Biochemist: The target is stress-induced-phosphoprotein 1, a co-chaperone that links Hsp70 and Hsp90. Its sequence here, possibly one domain of the protein, is: METAKMINLLKEKGNVALGSENYSEAIDIYTKAIQLDDKNHVLYSNRSAAYVKAGKYEEALQDANKTIELNPTWVKGYSRKGTALSFMQKYTEAISAYSDGK

The starting binder is an 84-residue minibinder: DDEEEKAKKFMKKIVNEQFDVIDEPDDDDDDDDDDDVEDKLSKLASTISSFAKSSNVTGYYGKQLKDLGKAIDAAKELFKKRRQ

A model of the two together, with the target as the first chain:
Amino acid sequence: METAKMINLLKEKGNVALGSENYSEAIDIYTKAIQLDDKNHVLYSNRSAAYVKAGKYEEALQDANKTIELNPTWVKGYSRKGTALSFMQKYTEAISAYSDGK
Amino acid sequence: DDEEEKAKKFMKKIVNEQFDVIDEPDDDDDDDDDDDVEDKLSKLASTISSFAKSSNVTGYYGKQLKDLGKAIDAAKELFKKRRQ
């Protein structure tokens, strides 16, 4: 199986796990996909969402920052960062994160 | 104590609802254009305003409540940029 197809299948499997509220499984699956392609901002973005649902907000923030690093014009990266900061009750920093995406 | 605790629970609820509106996982790197996002965020902002009017919470959590409202507004502006 081509590496690109494997990465996409892992991403889809991770998304299914996240939608099924299997957050630890989703995180593990996205991490495997990232090991195959550590430059794909969508994978970090989706893992950030899974980390938030798992209550792991610092990890979510790290992946949000990586998402922005890999694609600084993608609105969702800034949304992930603002959301992680909001769950950490750092609303002033969340305002800045959302505003940076404009 | 009771007002402070109510405000903390309210803000946690709002942040979870915001996540459901704007932070679902994506299958690709394309930005989705969802006309409902702005409307849903505006409804969250109205909910915050209504809570602030009915609440007497002040100090740290009063400021936190105001800042959360501003964060919702900033998120709304972020998603508006895709329509320009």

What chemical problem does this site pose?

Structural biologist: It is a helical surface with two characters. Greasy and aromatic target residues such as Leu18, Val52, Phe87, Tyr91, Ile95 and Tyr98 sit among basic ones such as Lys11, Lys53, Lys76 and Arg80, with polar Asn15, Asn46 and Ser79 between them. A binder must cover the first group without leaving the second unsatisfied. Ours approaches with helix 1, an acidic loop after it, and helix 3. Bear in mind that the structures and the verdicts are both computed by a structure prediction model; no assay stands behind any of them.

Biochemist: Take p.Asp28Thr/p.Ala75Val first, one substitution in the loop and one on helix 3.

Structural biologist: This variant is predicted to be tolerated, level with the starting design, which remains the running best. Val75 still packs on target Tyr98, as Ala75 did. Residue 28 only grazes target Lys11, Val42 and Trp74 with either side chain. The side chain of Lys81 loses its hydrogen bond to the backbone of target Gly101. Valine is a modest, still nonpolar enlargement, which probably explains why Tyr98 accommodates it.

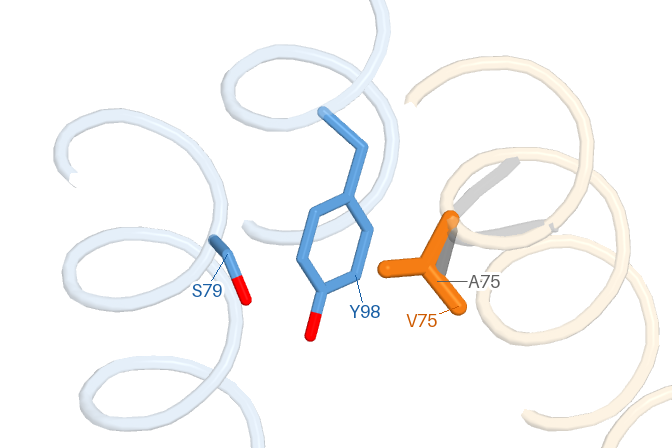
Close-up of p.Ala75Val near target Ser79 and Tyr98, with the old side chain gray, the new one orange and the target's residues blue. Here and below, any dashes link polar atoms that lie close in one sampled model; a bond that most other predictions lack is treated as absent in the text.

Biochemist: What about p.Val15Ala/p.Asp23Val/p.Glu24Asp, which runs from helix 1 into the loop?

Structural biologist: It underperforms in silico, so the starting design stays. Asp23 had a salt bridge with target Arg80 and hydrogen bonds to target Ser79 and Thr83. Val23 keeps only packing, on Ala49, Arg80 and Thr83. Ala15 holds target Phe87 but loses Ser86, and residue 24 gives up its backbone hydrogen bond to Lys76 while keeping the one to Arg80. Valine can neither pair with a charge nor hydrogen-bond through its side chain, a plausible contributor, but three substitutions moved together and none can be blamed alone.

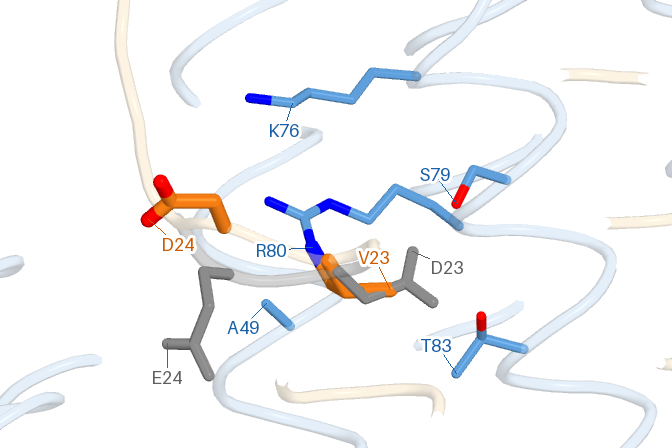
Close-up of p.Asp23Val and p.Glu24Asp near target Ala49, Lys76, Ser79, Arg80 and Thr83.

Biochemist: And p.Asp23Asn/p.Asp31Arg, both in the loop?

Structural biologist: No real change: the variant is predicted to be harmless, and the running best is still the start. Asn23 gives up the salt bridge yet hydrogen-bonds to target Ser79, Arg80 and Thr83, and its backbone still bonds to Arg80. Residue 31 has no steady target contact as aspartate or as arginine. Asparagine is polar without being charged, so hydrogen bonding may be enough at position 23.

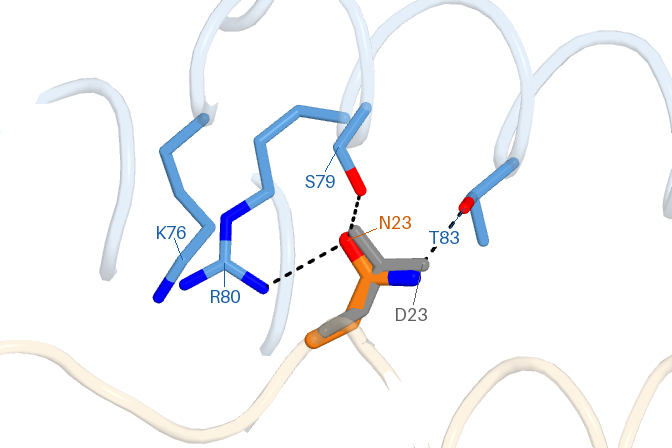
Close-up of p.Asp23Asn near target Lys76, Ser79, Arg80 and Thr83.

Biochemist: Next, p.Phe19Tyr/p.Pro25Phe/p.Ala75Tyr places aromatic residues on helix 1, in the loop and on helix 3.

Structural biologist: Predicted to be tolerated, with no gain over the starting design. The Tyr19 side chain hydrogen-bonds to the backbone of target Ala49 and still packs on Val52, Lys53, Thr83 and Phe87. Tyr75 stays on target Tyr98. Phe25, however, leaves target Leu18 and Asn46 and merely brushes Lys76, while Asp23 loses its hydrogen bonds to Ser79, Thr83 and Arg80. Gains and losses may offset each other here.

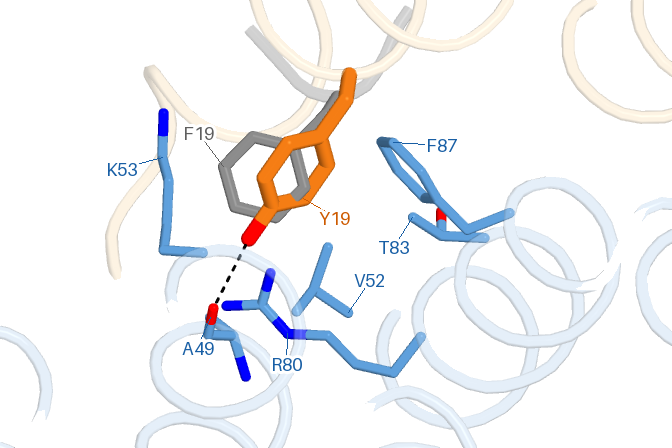
Close-up of p.Phe19Tyr near target Ala49, Val52, Lys53, Arg80, Thr83 and Phe87.

Biochemist: Moving to the far part of helix 3, how does p.Glu77Asn/p.Phe79Tyr fare?

Structural biologist: The predicted effect is neutral, and the start is retained. Tyr79 packs on target Val75 and Ser79 just as Phe79 did, and adds a hydrogen bond to Ser79. Residue 77 grazes target Lys102 before and after. Elsewhere Leu78 loses its packing on Tyr98, and Lys81 its bond to the Gly101 backbone. Tyrosine keeps the aromatic ring and adds a polar group, which fits its being accepted.

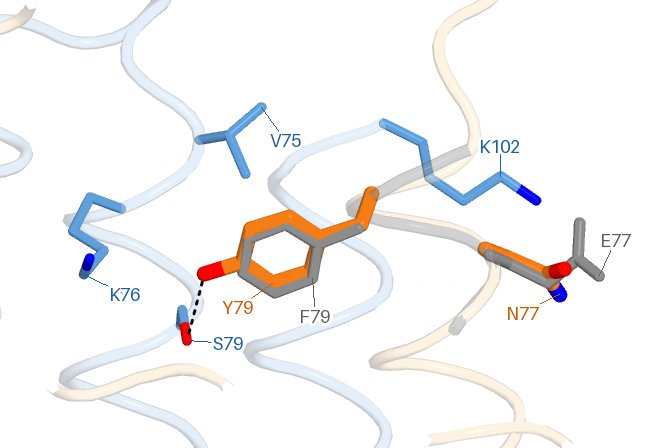
Close-up of p.Phe79Tyr and p.Glu77Asn near target Val75, Lys76, Ser79 and Lys102.

Biochemist: Then p.Phe19Leu/p.Asp67Glu/p.Leu78Asn, one substitution on helix 1 and two on helix 3.

Structural biologist: This one is predicted to be strongly damaging; the starting design holds. Leu78 packed on target Val75, Tyr78, Ser79, Tyr98 and Gly101; Asn78 keeps only Tyr98, adding a hydrogen bond to its backbone. Leu19 retains Lys53 and Phe87 but loses Ala49, Val52 and Thr83. Glu67 does gain packing on Tyr91. Putting polar asparagine where leucine met a largely nonpolar surface is a likely cost, though the loss at position 19 is mixed in with it.

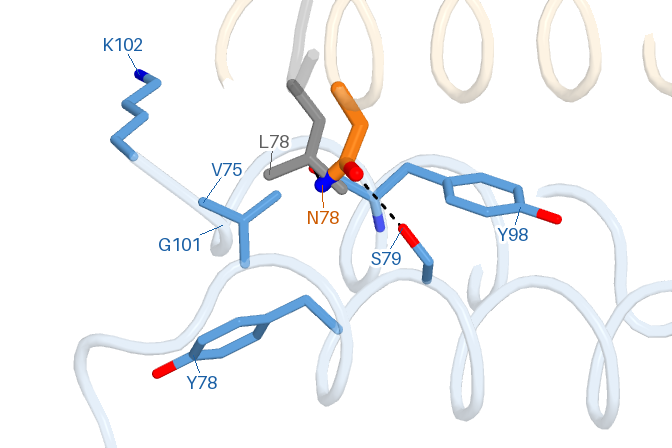
Close-up of p.Leu78Asn near target Val75, Tyr78, Ser79, Tyr98, Gly101 and Lys102.

Biochemist: On helix 1, p.Gln18Leu/p.Ile22Thr swaps polar for greasy at one position and greasy for polar at the other.

Structural biologist: It outperforms the start in silico, so both substitutions are carried forward and this becomes the running best. Leu18 gives up the glutamine's hydrogen bond to target Tyr98 and only lightly touches Thr83, Ser86 and Tyr98. Ile22 had only grazed the target; Thr22 hydrogen-bonds to Ser79, and its backbone bonds to Lys76. Lys81 loses its contacts with Gly101 and Lys102. Threonine's polarity plausibly suits Ser79, but the pair was never split, so the credit is shared.

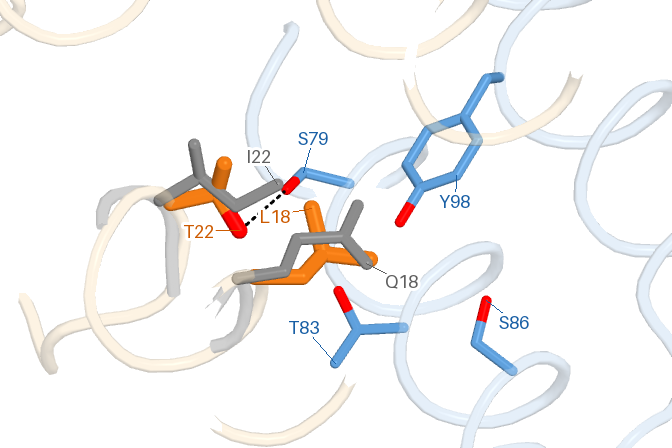
Close-up of p.Ile22Thr and p.Gln18Leu near target Ser79, Thr83, Ser86 and Tyr98.

Biochemist: With Leu18 and Thr22 in place, consider p.Asp27Gln/p.Asp28Trp/p.Phe79Ile, in the loop and on helix 3.

Structural biologist: It ranks level with the running best, which does not change. That is surprising from the contacts. Gln27 loses the backbone bond to target Lys11 and the hydrogen bond to Asn15, and Ile79 loses its packing on Val75 and Ser79. In return, the backbone of Trp28 bonds to Lys76, and Lys81 packs on Lys102. These changes don't clearly explain why the prediction holds steady.

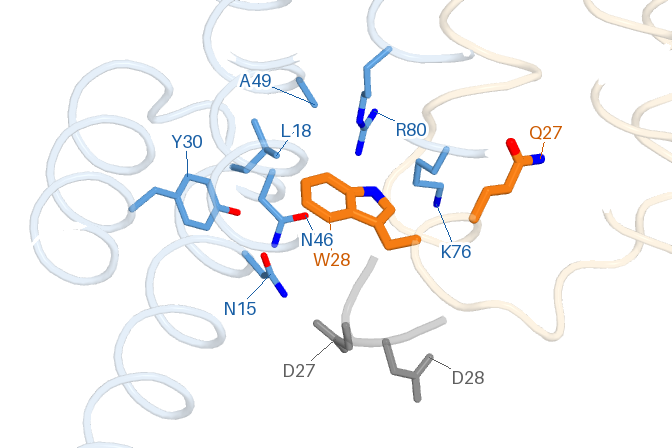
Close-up of p.Asp28Trp and p.Asp27Gln, the old binder laid onto the new pose, near target Asn15, Leu18, Tyr30, Asn46, Ala49, Lys76 and Arg80.

Biochemist: How about p.Asp26Arg/p.Phe79Tyr, which reverses a charge in the loop?

Structural biologist: Predicted to be harmless, but no better, so nothing is carried forward. Asp26 made a salt bridge with target Lys76 and a backbone hydrogen bond to Asn46. Arg26 loses both and places like charge near Lys76. Tyr79 keeps its packing and gains a hydrogen bond to Ser79, and Pro25 now packs on Ala49. Those gains may cover the lost charge pairing, though the variant cannot separate them.

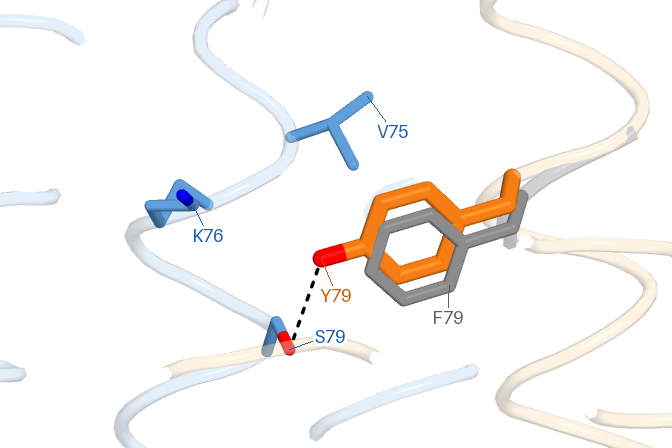
Close-up of p.Phe79Tyr near target Val75, Lys76 and Ser79.

Biochemist: Another charge reversal sits in p.Asp23Arg/p.Pro25Thr/p.Arg83Asn, with a change near the end of helix 3.

Structural biologist: Again tolerated in the prediction, and the running best stays. Arg23 loses the side-chain bonds to target Ser79 and Thr83 and the salt bridge with Arg80, but its backbone still bonds to Arg80. Thr25 exchanges packing on Leu18 for light touches on its neighbors. Residue 83 contacts nothing either way. The surviving backbone bond, which needs no particular side chain, may help position 23 absorb the reversal.

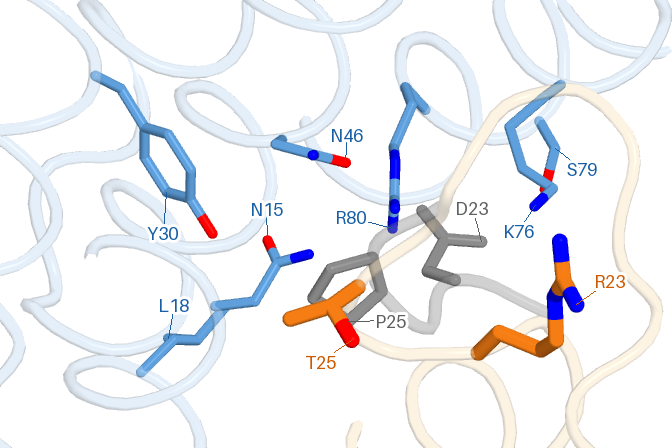
Close-up of p.Asp23Arg and p.Pro25Thr near target Asn15, Leu18, Tyr30, Asn46, Lys76, Ser79 and Arg80.

Biochemist: What does p.Phe19Gly/p.Glu24Asn/p.Ala71Val do, across helix 1, the loop and helix 3?

Structural biologist: Its predicted effect is close to nil, so the running best is kept. Gly19 only grazes target Thr83 and Phe87, where phenylalanine packed broadly. Asn24 loses its backbone bond to Lys76. Against that, Val71 packs on Tyr91, Ala94, Ile95 and Tyr98, which Ala71 barely met, and Asp20 forms a salt bridge with Lys53. The larger nonpolar Val71 may compensate for the missing ring, but no variant tests it alone.

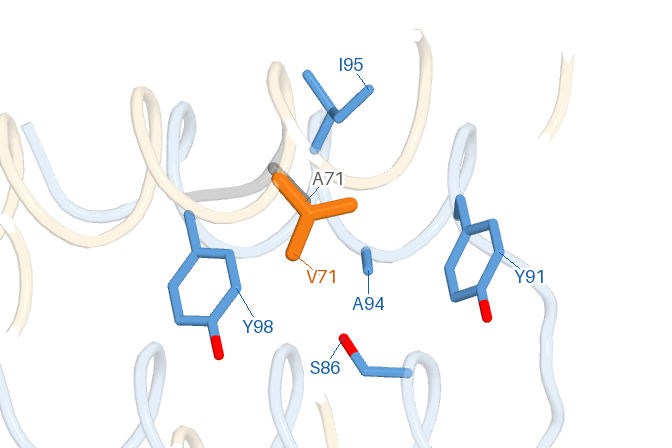
Close-up of p.Ala71Val near target Ser86, Tyr91, Ala94, Ile95 and Tyr98.

Biochemist: Now p.Leu18Ala/p.Gln84Ala, on helix 1 and at the binder's tail.

Structural biologist: Predicted to be very damaging, and set aside. Ala18 loses the light touches Leu18 made on target Thr83, Ser86 and Tyr98. Residue 84 has no steady contact in either form, so suspicion falls on position 18, where alanine offers less nonpolar surface. Asp23 also loses its hydrogen bonds to Ser79 and Thr83, while Asp20 gains a salt bridge with Lys53. Even so, the drop is larger than these contacts readily explain.

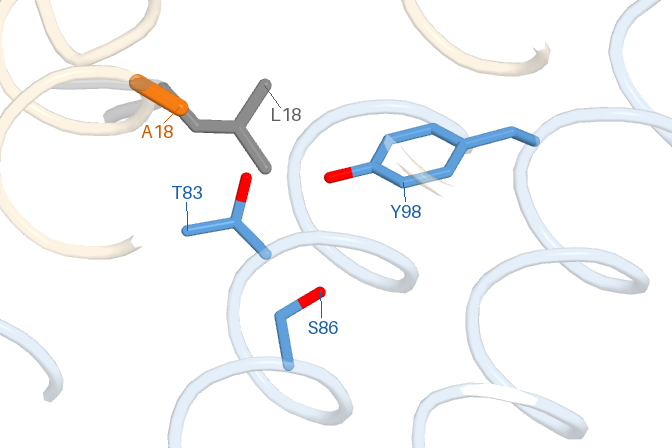
Close-up of p.Leu18Ala near target Thr83, Ser86 and Tyr98.

Biochemist: And p.Met11Glu/p.Asp26Ala/p.Ala75Asp, spread over helix 1, the loop and helix 3?

Structural biologist: The prediction is sharply negative: the model cannot settle on a reliable arrangement, so the new contacts can't be read. In the running best, Met11 just grazes target Tyr91, Asp26 pairs with Lys76 and bonds through its backbone to Asn46, and Ala75 packs on Tyr98. Placing charged aspartate against that aromatic residue may hurt, but the substitutions can't be told apart.

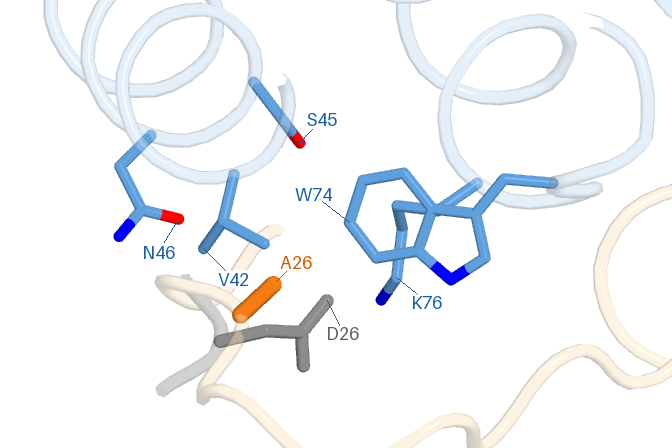
Close-up of p.Asp26Ala near target Val42, Ser45, Asn46, Trp74 and Lys76.

Biochemist: Next is p.Thr22Pro/p.Asp23Ala/p.Gln64Arg, at the end of helix 1, the start of the loop and on helix 3.

Structural biologist: Predicted to be severely harmful; the running best stands. Pro22 loses the bonds to target Lys76 and Ser79, and just brushes Arg80. Ala23 keeps only its backbone bond to Arg80. Arg64 retains the glutamine's contacts with Gln89 and Tyr91 and adds a hydrogen bond to the Gln89 side chain. Asn16 no longer packs on Phe87, nor Phe19 on Thr83. Proline fits poorly within a helix, so it is a reasonable suspect, not a proven one.

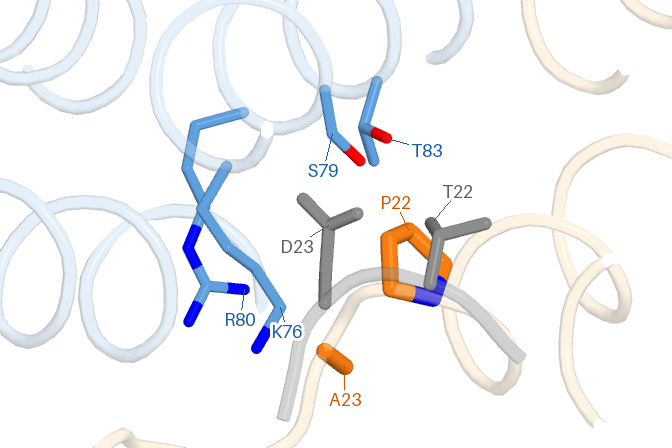
Close-up of p.Asp23Ala and p.Thr22Pro near target Lys76, Ser79, Arg80 and Thr83.

Biochemist: Then p.Phe19Tyr/p.Asp23Ala/p.Lys81Ala, touching helix 1, the loop and helix 3.

Structural biologist: This is predicted to be advantageous, and all three substitutions join Leu18 and Thr22 in a new running best. Tyr19 keeps the whole packing surface of phenylalanine, on target Ala49, Val52, Lys53, Thr83 and Phe87, and its side chain adds a hydrogen bond to the Ala49 backbone. Ala23 keeps the backbone bond to Arg80 without the aspartate's side-chain contacts. Ala81 lightly touches Lys102, and Asp26 now packs on Trp74. Tyrosine's mix of ring and polar group is an attractive explanation, but the three arrived together.

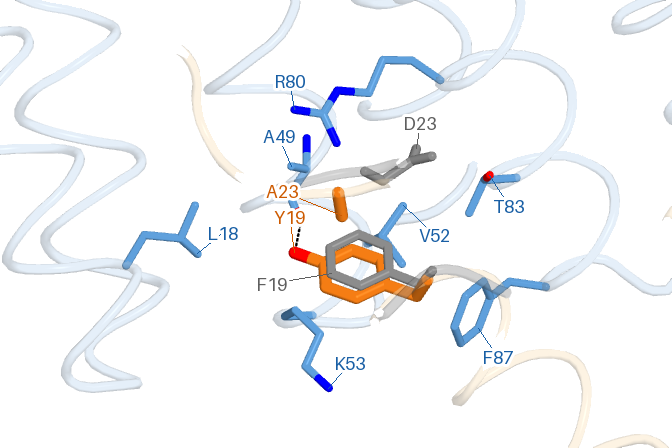
Close-up of p.Phe19Tyr and p.Asp23Ala near target Leu18, Ala49, Val52, Lys53, Arg80, Thr83 and Phe87.

Biochemist: From there, what of p.Tyr19Trp/p.Ala75Lys/p.Arg82Tyr?

Structural biologist: It falls far behind in silico, and is dropped. Trp19 keeps the hydrogen bond to the target's Ala49 backbone and reaches target Tyr23, but loses Thr83. Lys75 still packs on Tyr98 and bonds to Ser79; Tyr82 stays on Val75. The visible losses are in the loop, where the backbones of Ala23, Glu24 and Asp27 lose bonds to Arg80, Lys76 and Lys11. The bulkier tryptophan may disturb that loop, though the other two substitutions could share the blame.

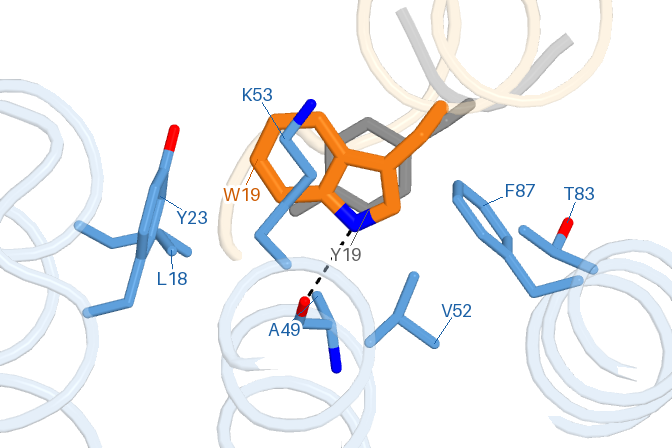
Close-up of p.Tyr19Trp near target Leu18, Tyr23, Ala49, Val52, Lys53, Thr83 and Phe87.

Biochemist: And p.Thr22Leu/p.Gln64Arg/p.Arg82Ser?

Structural biologist: Strongly damaging, by prediction, so the running best is unchanged. Leu22 packs on target Thr83, and its backbone bonds to Arg80. Arg64 keeps its place and adds a bond to Gln89, and Ser82 stays on Val75. But helix 1 loses ground: Val15 leaves Ser86, Asn16 leaves Phe87, and Tyr19 trades its bond to the Ala49 backbone for one to target Tyr57. Larger, nonpolar Leu22 may shift the helix, but that remains a guess in a triple variant.

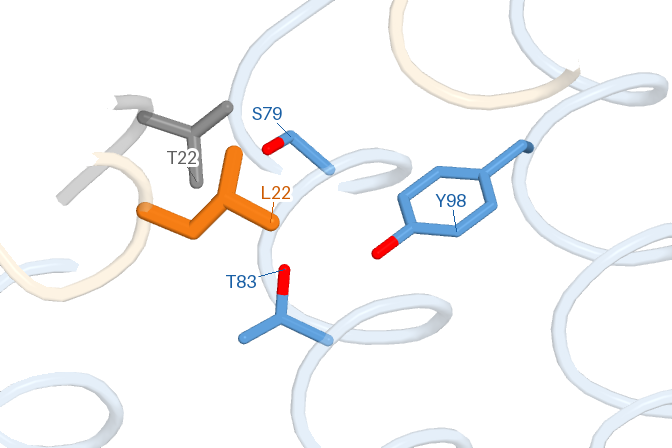
Close-up of p.Thr22Leu near target Ser79, Thr83 and Tyr98.

Biochemist: Back in the loop, p.Asp26Gly comes with p.Val37Ile on helix 2.

Structural biologist: The pair is predicted to be tolerated, without displacing the running best. Gly26 keeps the backbone bond to target Asn46 but loses Trp74 and the salt bridge with Lys76. Residue 37 touches nothing either way. Asp27 gives up its hydrogen bonds to Lys11 and Asn15 but forms a salt bridge with Lys11, so one charge pair may stand in for another.

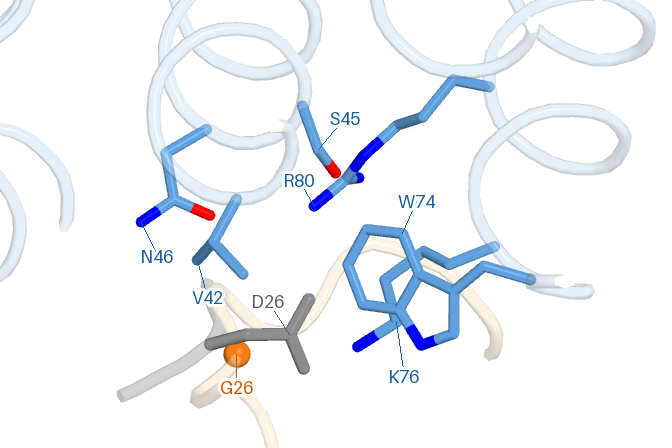
Close-up of p.Asp26Gly near target Val42, Ser45, Asn46, Trp74, Lys76 and Arg80.

Biochemist: Does p.Asp26Gly/p.Phe79Tyr behave differently?

Structural biologist: No, it too matches the running best without passing it. Here Gly26 just touches target Asn15, having lost Asn46, Trp74 and Lys76. Pro25 and Asp27 let go of Asn15, and Asp29 of Trp74. Tyr79 keeps its packing and hydrogen-bonds to Ser79, which may repay part of the loss.

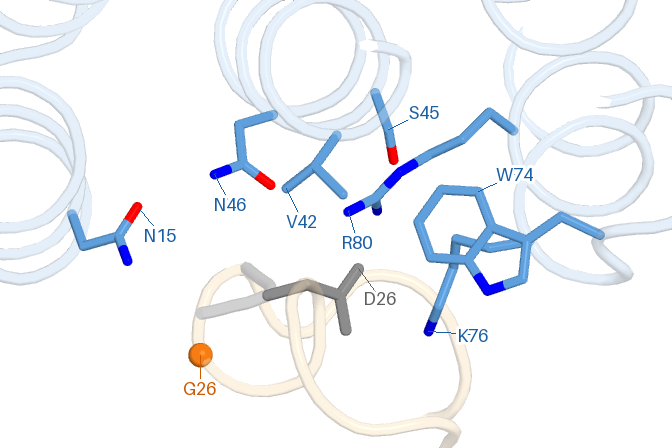
Close-up of p.Asp26Gly near target Asn15, Val42, Ser45, Asn46, Trp74, Lys76 and Arg80.

Biochemist: So which design finishes on top?

Structural biologist: The one carrying p.Gln18Leu/p.Phe19Tyr/p.Ile22Thr/p.Asp23Ala/p.Lys81Ala. It is predicted to be far better than the start, with a confidently modelled interface, though whether it really binds is unknown. Its sequence is: DDEEEKAKKFMKKIVNELYDVTAEPDDDDDDDDDDDVEDKLSKLASTISSFAKSSNVTGYYGKQLKDLGKAIDAAKELFKARRQ

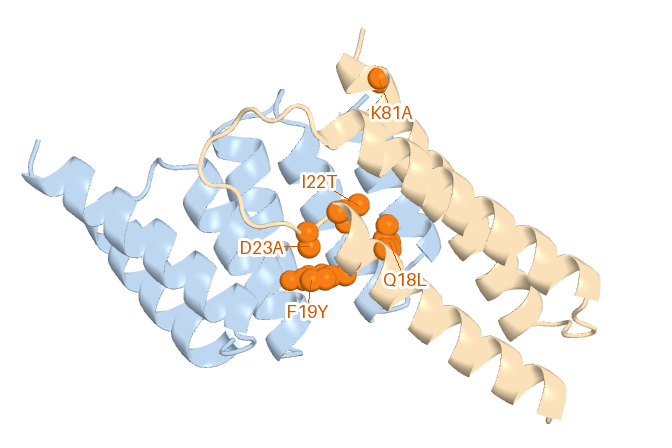
The whole final complex, target pale blue and binder pale orange, with the side chains that differ from the start as orange spheres.

Biochemist: What, then, does this target want from a binder?

Structural biologist: The predictions favor a nonpolar and aromatic core on two helices. On helix 1, position 19 suits tyrosine, which packs around target Val52 and Phe87 and bonds to the Ala49 backbone. Leucine and tryptophan there appear only in losing combinations, yet glycine was tolerated alongside Val71, so the ring is favored rather than proven essential. Keep leucine at 18; alanine looks costly. Keep threonine at 22, and avoid proline or leucine, with the caution that each was tested in company.

On helix 3, keep leucine at 78 against target Val75 and Tyr98, and avoid asparagine. Position 79 accepts phenylalanine or tyrosine, and even isoleucine. Position 75, facing Tyr98, takes alanine, valine or tyrosine, whereas aspartate and lysine occur only in variants that fared badly. Glutamine at 64 is the safer choice, since arginine shares that record despite good contacts.

The loop is more forgiving. Its backbone bonds to target Lys11, Asn46, Lys76 and Arg80 recur, but several variants lose some of them without penalty. Position 23 tolerates asparagine or arginine, and alanine is in the best design; valine came with a decline. Acidic residues match the basic target surface, yet Asp26 can become glycine or arginine at no predicted cost. So the predictions favor settling the two helices first, and treating each loop charge as useful but negotiable.